Scientist: The target is a bacterial protein with a barstar (barnase inhibitor) domain; barstar is best known for blocking the ribonuclease barnase. The binder is a nanobody, with both chains numbered straight along the sequences shown.
Target sequence: MEQIIVINGNNFSDEEGFYNEVDKVLTKNLDWKTGHNLNAFNDLLHGGFGVHNYEEPISLKWVNFAKSQKELGEEFTDTVMDIILSHEHVEFLMEE
Starting binder sequence: EVQLVESGGGLVQAGGSLRLSCVASGIKILAHEIAWYRQPPGNERDWVATIRLSRIKYADSVKGRFTVSRDNAKNTLYLQMNSLEPEDTATYYCWDGKNNIWGQGTLVTVSS

Backbone model:
Amino acid sequence: MEQIIVINGNNFSDEEGFYNEVDKVLTKNLDWKTGHNLNAFNDLLHGGFGVHNYEEPISLKWVNFAKSQKELGEEFTDTVMDIILSHEHVEFLMEE
Amino acid sequence: EVQLVESGGGLVQAGGSLRLSCVASGIKILAHEIAWYRQPPGNERDWVATIRLSRIKYADSVKGRFTVSRDNAKNTLYLQMNSLEPEDTATYYCWDGKNNIWGQGTLVTVSS
């Protein structure tokens, strides 16, 4: 039984928007914004930021992925997916 | 245990189309470099196409005629083959590059 966390491609259209979506879904009750970069994203996936505990198994679902890929580019979205897939506690699900 | 099972092969006339499937178990195909190879009768296996994340590469001999796609929910890789030629006759295999695992293959025969 895993918590499902959703990144919705309809909520953003550029890299800054992606990071704002990530702040929304992977953090809770933070009184600071995360770094908007890939290292910070990698750290958030470990957990401990109010949504899931450190290394707690989760499902991370990216919906409307095709829109994200078109708007952010294949290189960026591939890099994000590589980071997600490097976390063994994270089950990555993708909907186009 | 990692397994790859190809299907969809058969007899088709030149100019026709065929779609092959490669169903994977024991891995998530999104996380792996997966490739299609083919072995014409009496010849060595030839690389056809490779997919990794969003990147797809094709051999020159199939560009524009073959298309790779992936259904992550079904953990299945597809090879859509259009404008088939007799030279495309071969046993088609999928290959997981990370584990060096091959499927058992599916035979495609293109008649003139």
Which part of the target does the binder face?

Colleague: It faces a patch that is part acidic, part oily. Target residues E74, D78, M81, D82 and L85 lie on a helix, with F92 and M94 on a neighboring strand. In the starting model, the binder's CDR1 covers the oily end: L30 packs against F92 and M94, A31 against L85, and K28 forms a salt bridge with E91. CDR2 covers the helix: R52 pairs with D82, L53 rests on D78 and M81, and S54 touches E74 and hydrogen-bonds to D78 through both its backbone and its side chain. Structures and binding effects alike are a prediction model's output, plausible guesses that no experiment has checked.

Scientist: Start with CDR2. If we swap in the L to N variant at position 53, does the binder hold onto the target any differently?

Colleague: Yes, it is predicted to lose hold, by a wide margin. L53 packs on D78 and M81 of the target, while N53 has no reliably modelled placement there. A likely reason is that N is polar and gives M81 less oily surface to pack against. The starting design stays the running best.

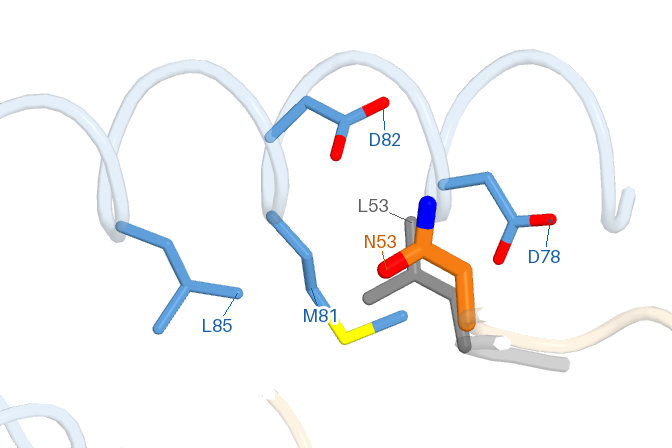
L to N at position 53, laid onto the earlier design's pose, with the old side chain gray, the new one orange and target residues D78, M81, D82 and L85 blue. Dashes in these pictures mark polar contacts in a single prediction; the text goes by what most predictions agree on, which may be fewer bonds.

Scientist: The helix is acidic, so consider a positive charge. Would L to R at position 53 be a step backward for this binder?

Colleague: Yes, predicted binding worsens, though less severely than with N. The contacts of L53 with D78 and M81 are replaced by an R53 that the model can't place with confidence. Perhaps attraction to the acidic residues doesn't repay the loss of a compact, oily side chain. L53 stays.

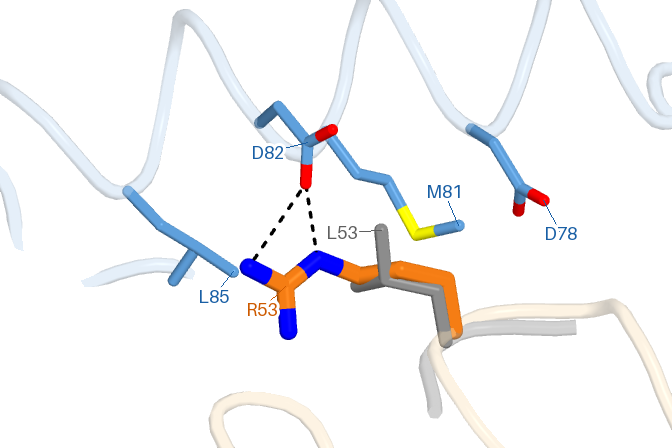
L to R at position 53, with target residues D78, M81, D82 and L85.

Scientist: Now a double replacement in CDR2: L to G at position 53 with S to Q at position 54. True or false: this variant would outperform the running best in binding the target.

Colleague: False, it is predicted to underperform badly. The running best has L53 on D78 and M81, and S54 against E74 and hydrogen-bonded to D78; neither new residue has a dependable position. G53 has no side chain to pack, and Q54 is bulkier than S, so either could hurt. This variant can't divide the blame, and neither replacement is kept.

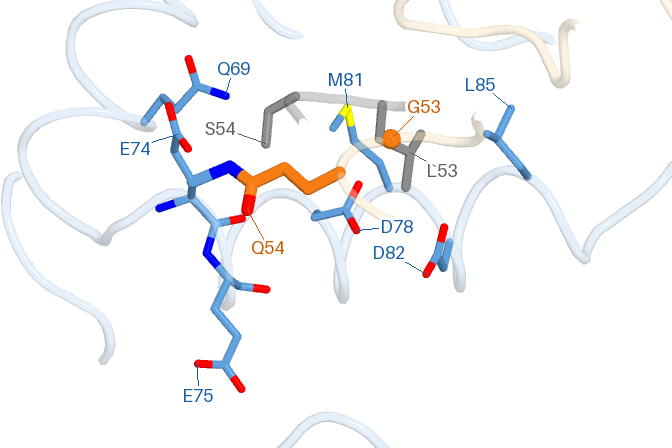
L to G at position 53 and S to Q at position 54, with target residues Q69, E74, E75, D78, M81, D82 and L85.

Scientist: Over to CDR1. If we swap in the L to E variant at position 30, does the binder hold onto the target any differently?

Colleague: Yes, it is expected to hold on far less well. L30 packs on F92 and M94, and the model offers no trustworthy placement for E30. The probable problem is a negative charge where the target presents oily side chains. L30 remains.

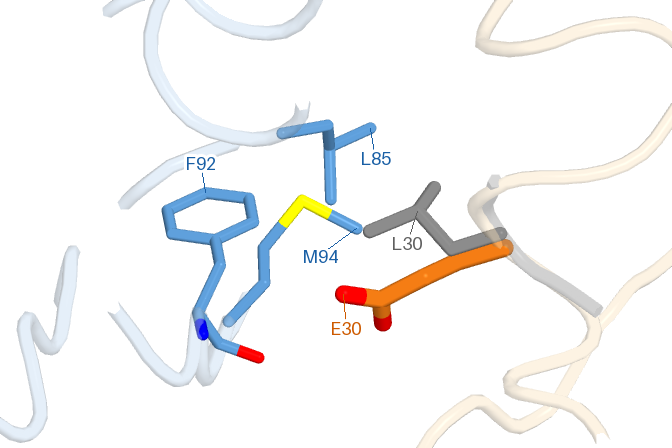
L to E at position 30, laid onto the earlier design's pose, with target residues L85, F92 and M94.

Scientist: Then reverse the charge. Would L to R at position 30 be a step backward?

Colleague: Yes, binding is predicted to worsen, though not as drastically as with E. Again the packing on F92 and M94 gives way to a side chain without a clear modelled position. Since both charges fail here, the simplest inference is that this spot wants an oily residue. L30 is retained.

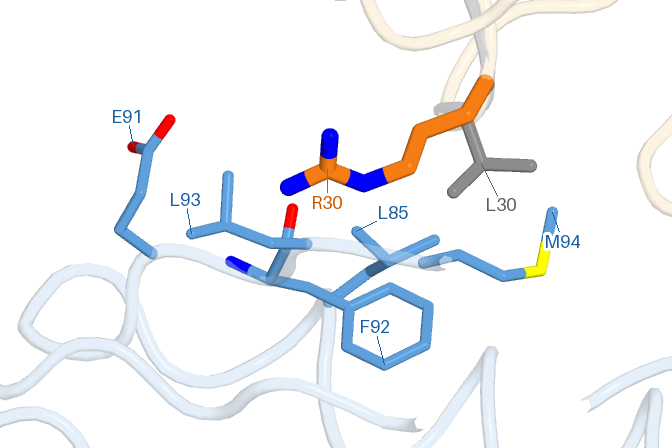
L to R at position 30, laid onto the earlier design's pose, with target residues L85, E91, F92, L93 and M94.

Scientist: Next, two oily residues in CDR1 become other oily residues: I to F at position 29 and I to M at position 34. True or false: the variant would outperform the running best.

Colleague: False, it is predicted to underperform. Neither I29 nor I34 has a lasting contact with the target beforehand, and neither replacement is confidently placed afterward. The contacts therefore don't explain the drop, and the pair can't be separated. Both isoleucines stay.

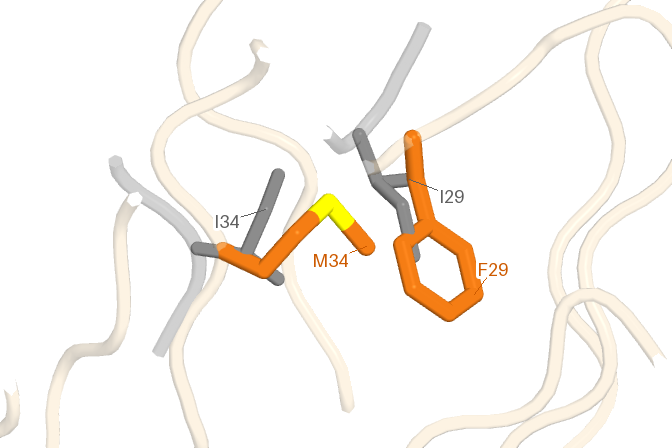
I to F at position 29 and I to M at position 34, with no target residue close enough to be drawn.

Scientist: Back in CDR2, consider a replacement that keeps the positive charge. If we swap in the R to K variant at position 55, does the binder hold onto the target any differently?

Colleague: Yes, it is predicted to hold on better. The contacts hardly show why: R55 only grazes D78 of the target, and K55 does the same. Either positive charge suits an acidic neighbor, so the preference for K is unexplained. K55 is carried forward in the new running best.

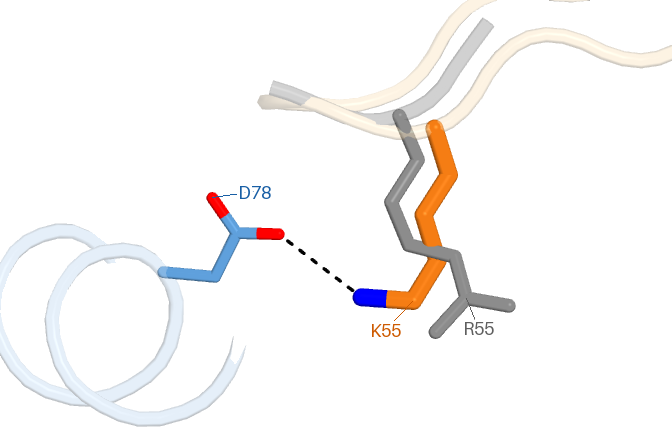
R to K at position 55, with target residue D78.

Scientist: Now S to Q at position 54, together with K back to R at position 55. Would that be a step backward?

Colleague: Yes, a large one by prediction. S54 loses its modelled contact with E74 and its hydrogen bonds to D78, and neither Q54 nor R55 has a confident placement. Returning to R55 should cost something, but the drop looks bigger than the plain gain K55 brought. That points to Q54 as a major part of the trouble, perhaps through its size, without proving it. S54 and K55 both stay.

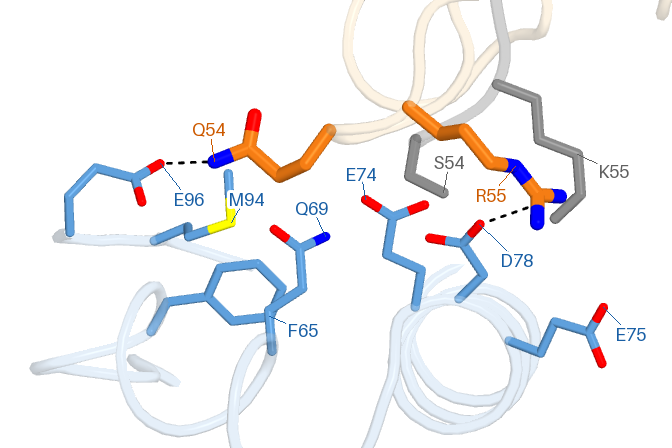
S to Q at position 54 and K to R at position 55, with target residues F65, Q69, E74, E75, D78, M94 and E96.

Scientist: K serves well at position 55, so what about position 53? True or false: the L to K variant there would outperform the running best.

Colleague: False, it is predicted to fall far behind. L53 gives up its packing on D78 and M81, and K53 finds no settled position in the model. As with R53, a positive charge near acidic residues apparently can't stand in for leucine's oily contact. L53 is kept.

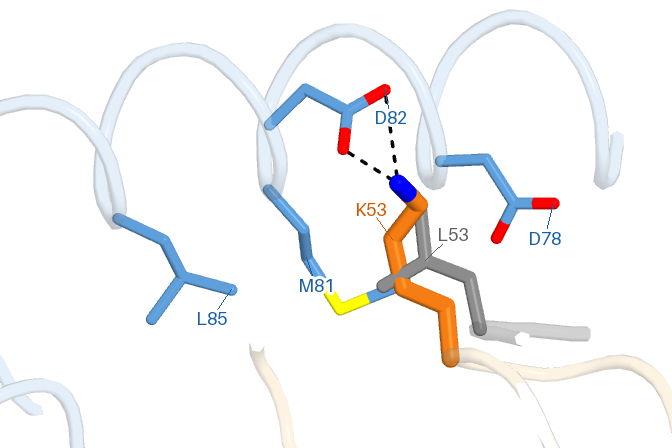
L to K at position 53, with target residues D78, M81, D82 and L85.

Scientist: CDR3 hasn't come up yet. If we swap in the N to D variant at position 100, does the binder hold onto the target any differently?

Colleague: Not really; the prediction is about the same as before. Neither N100 nor D100 keeps a steady contact with the target, which fits the lack of effect. L30 picks up packing on M94 in this model, but without a clear benefit. The running best keeps N100.

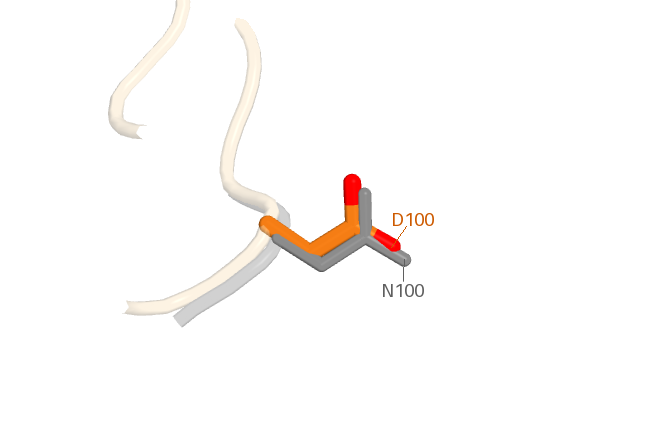
N to D at position 100, with no target residue close enough to be drawn.

Scientist: Let's test the charged residue at the start of this CDR2 stretch. Would R to A at position 52 be a step backward?

Colleague: Yes, binding is predicted to worsen. R52 forms a salt bridge with the target's D82; A52 has no charge to replace it, and its own placement is uncertain. Losing that charge pairing is the likely cause. R52 stays.

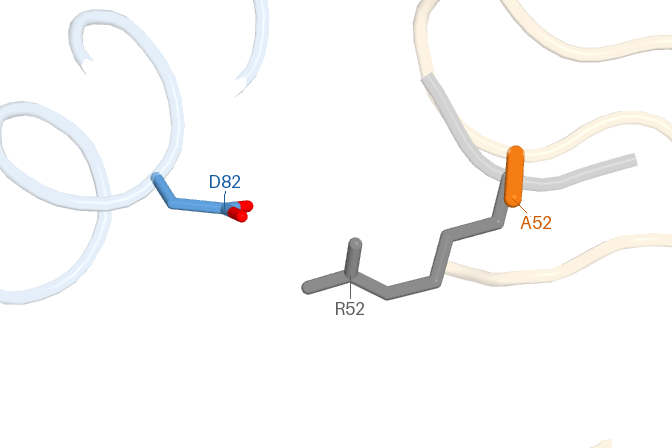
R to A at position 52, with target residue D82.

Scientist: Position 53 has now seen polar, charged and very small residues. True or false: the L to F variant, which stays oily, would outperform the running best.

Colleague: False, it is expected to do much worse. L53 packs on D78 and M81, whereas F53 has no convincing place in the model. Oiliness alone is evidently not enough; the larger, rigid ring may simply not fit where leucine does. L53 holds its place.

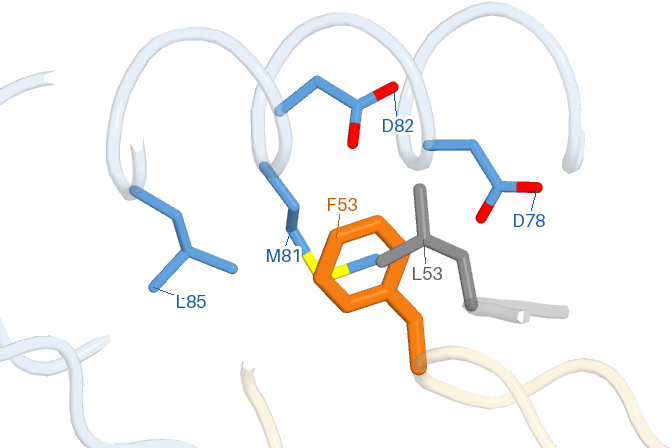
L to F at position 53, with target residues D78, M81, D82 and L85.

Scientist: And its neighbor, on its own this time. If we swap in the S to G variant at position 54, does the binder hold onto the target any differently?

Colleague: Yes, it is predicted to lose hold heavily. S54 touches E74 and hydrogen-bonds to D78 through backbone and side chain alike. G54 has no side chain to make its share, and the model no longer places the residue confidently. Here the single replacement shows that S54 itself matters to the prediction. It is kept.

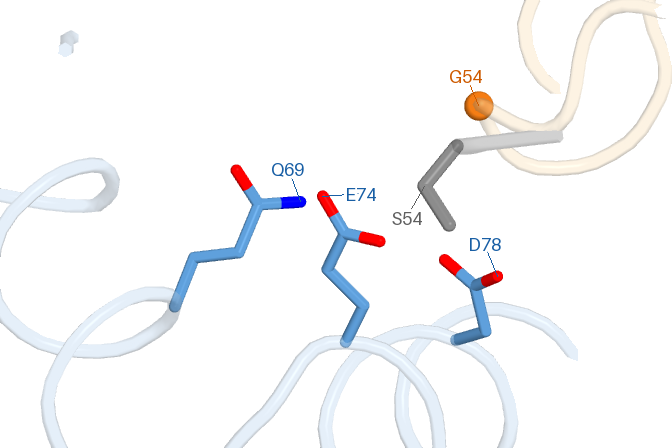
S to G at position 54, laid onto the earlier design's pose, with target residues Q69, E74 and D78.

Scientist: Return to CDR1 for a pair: L to F at position 30 and A to T at position 31. Would this be a step backward?

Colleague: No, a step forward in the prediction. In the running best, L30 packs on M81, L85 and F92; F30 reaches F65, M81, F92 and M94. T31 keeps A31's contact with L85. The binder's framework residue N72 also gains packing on M94 and a hydrogen bond to E96. The broad aromatic ring plausibly suits this oily surface, but the two replacements arrive together, so the credit is shared for now. Both are carried forward.

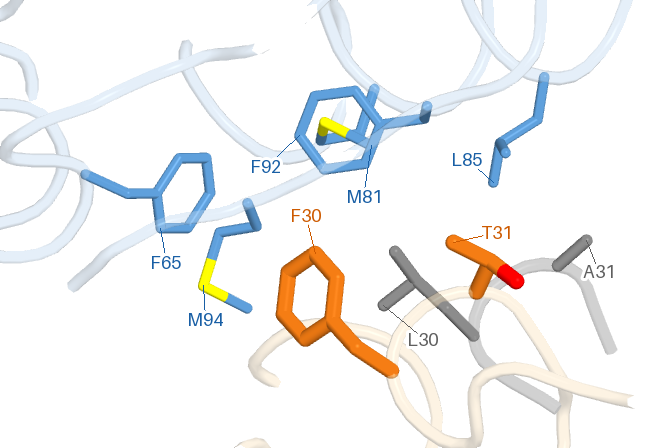
L to F at position 30 and A to T at position 31, with target residues F65, M81, L85, F92 and M94.

Scientist: Then put L back at position 30, keep T31, and add N to D at position 100. True or false: this variant would outperform the running best.

Colleague: False, it is predicted to underperform by a wide margin. L30 keeps F92 and M94 but loses F30's contacts with F65 and M81. Residue 100 has no steady contact either way, and D100 was roughly neutral when tried alone in an earlier background. The loss of the aromatic ring is therefore the likelier cause, though the pairing leaves some doubt. F30 and N100 stay.

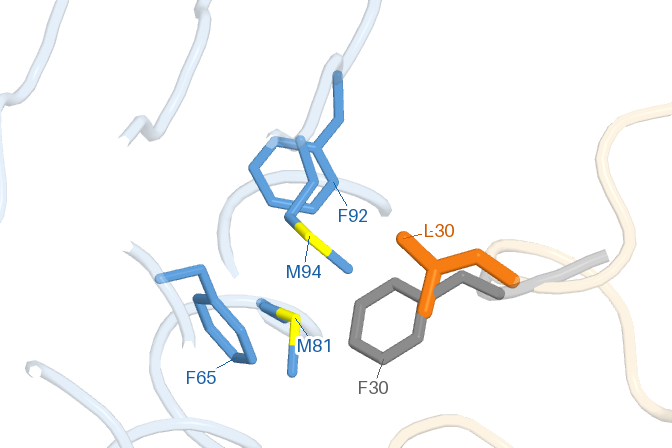
F to L at position 30, shown with target residues F65, M81, F92 and M94.

Scientist: One more CDR1 position, near that ring. If we swap in the K to F variant at position 28, does the binder hold onto the target any differently?

Colleague: Yes, it is predicted to hold on better. K28 began with a salt bridge to E91, but in the running best it has no steady contact with the target. F28 packs on F92 and M94. An aromatic side chain probably suits those oily neighbors better than a charge without a steady partner. F28 joins the running best.

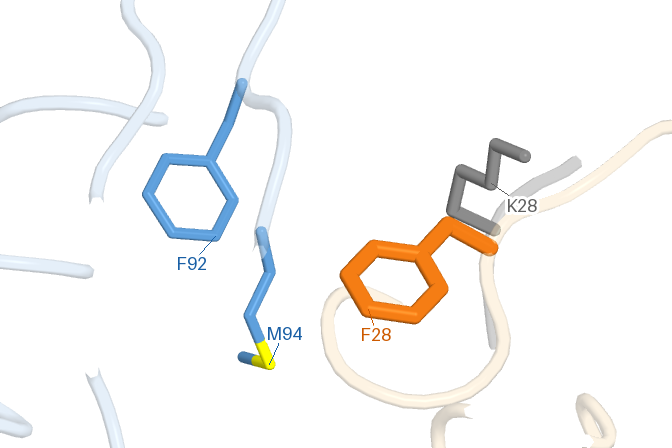
K to F at position 28, with target residues F92 and M94.

Scientist: Which design comes out best overall, then?

Colleague: This last one, carrying F28, F30, T31 and K55. It is predicted to bind far better than the starting design, with a confidently modelled interface, though whether it really binds is unknown.
Final binder sequence: EVQLVESGGGLVQAGGSLRLSCVASGIFIFTHEIAWYRQPPGNERDWVATIRLSKIKYADSVKGRFTVSRDNAKNTLYLQMNSLEPEDTATYYCWDGKNNIWGQGTLVTVSS

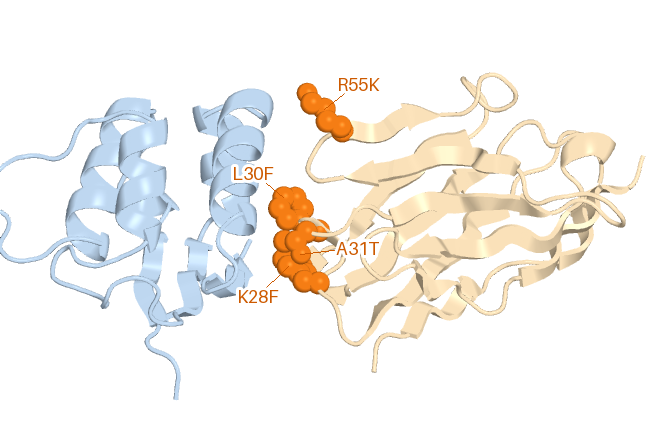
The whole final complex, with the target pale blue, the binder pale orange, and the side chains that differ from the start shown as orange spheres.

Scientist: What does this target want from a binder?

Colleague: The predictions favor matching its two surfaces separately. Against the oily part, around F65, M81, F92 and M94, they favor aromatic side chains at binder positions 28 and 30. Charge at position 30 is best avoided, and leucine there looks weaker than F, with the doubt that its direct comparison also changed position 100. T31 keeps the contact with L85, but its own contribution is never isolated. N72 adds support at M94 and E96.

Along the acidic helix, the predictions favor keeping R52 for its salt bridge with D82, and S54 for its contacts with E74 and D78. G at position 54 is costly, and Q does badly in both pairings tried. Position 53 wants leucine, a mid-sized oily residue facing D78 and M81: N, R, K and F all fare worse, as does G when paired with Q54. At position 55, K is preferred to R for reasons the contacts don't reveal.

Away from direct contact, position 100 tolerates N or D, at least in the background where D was tried alone. I29 and I34 are safer left alone, since changing them together hurts the prediction. So the broad lesson is to place aromatic rings on the oily patch, keep the positive charge opposite D82, and not assume that an acidic surface welcomes positive charge at every position.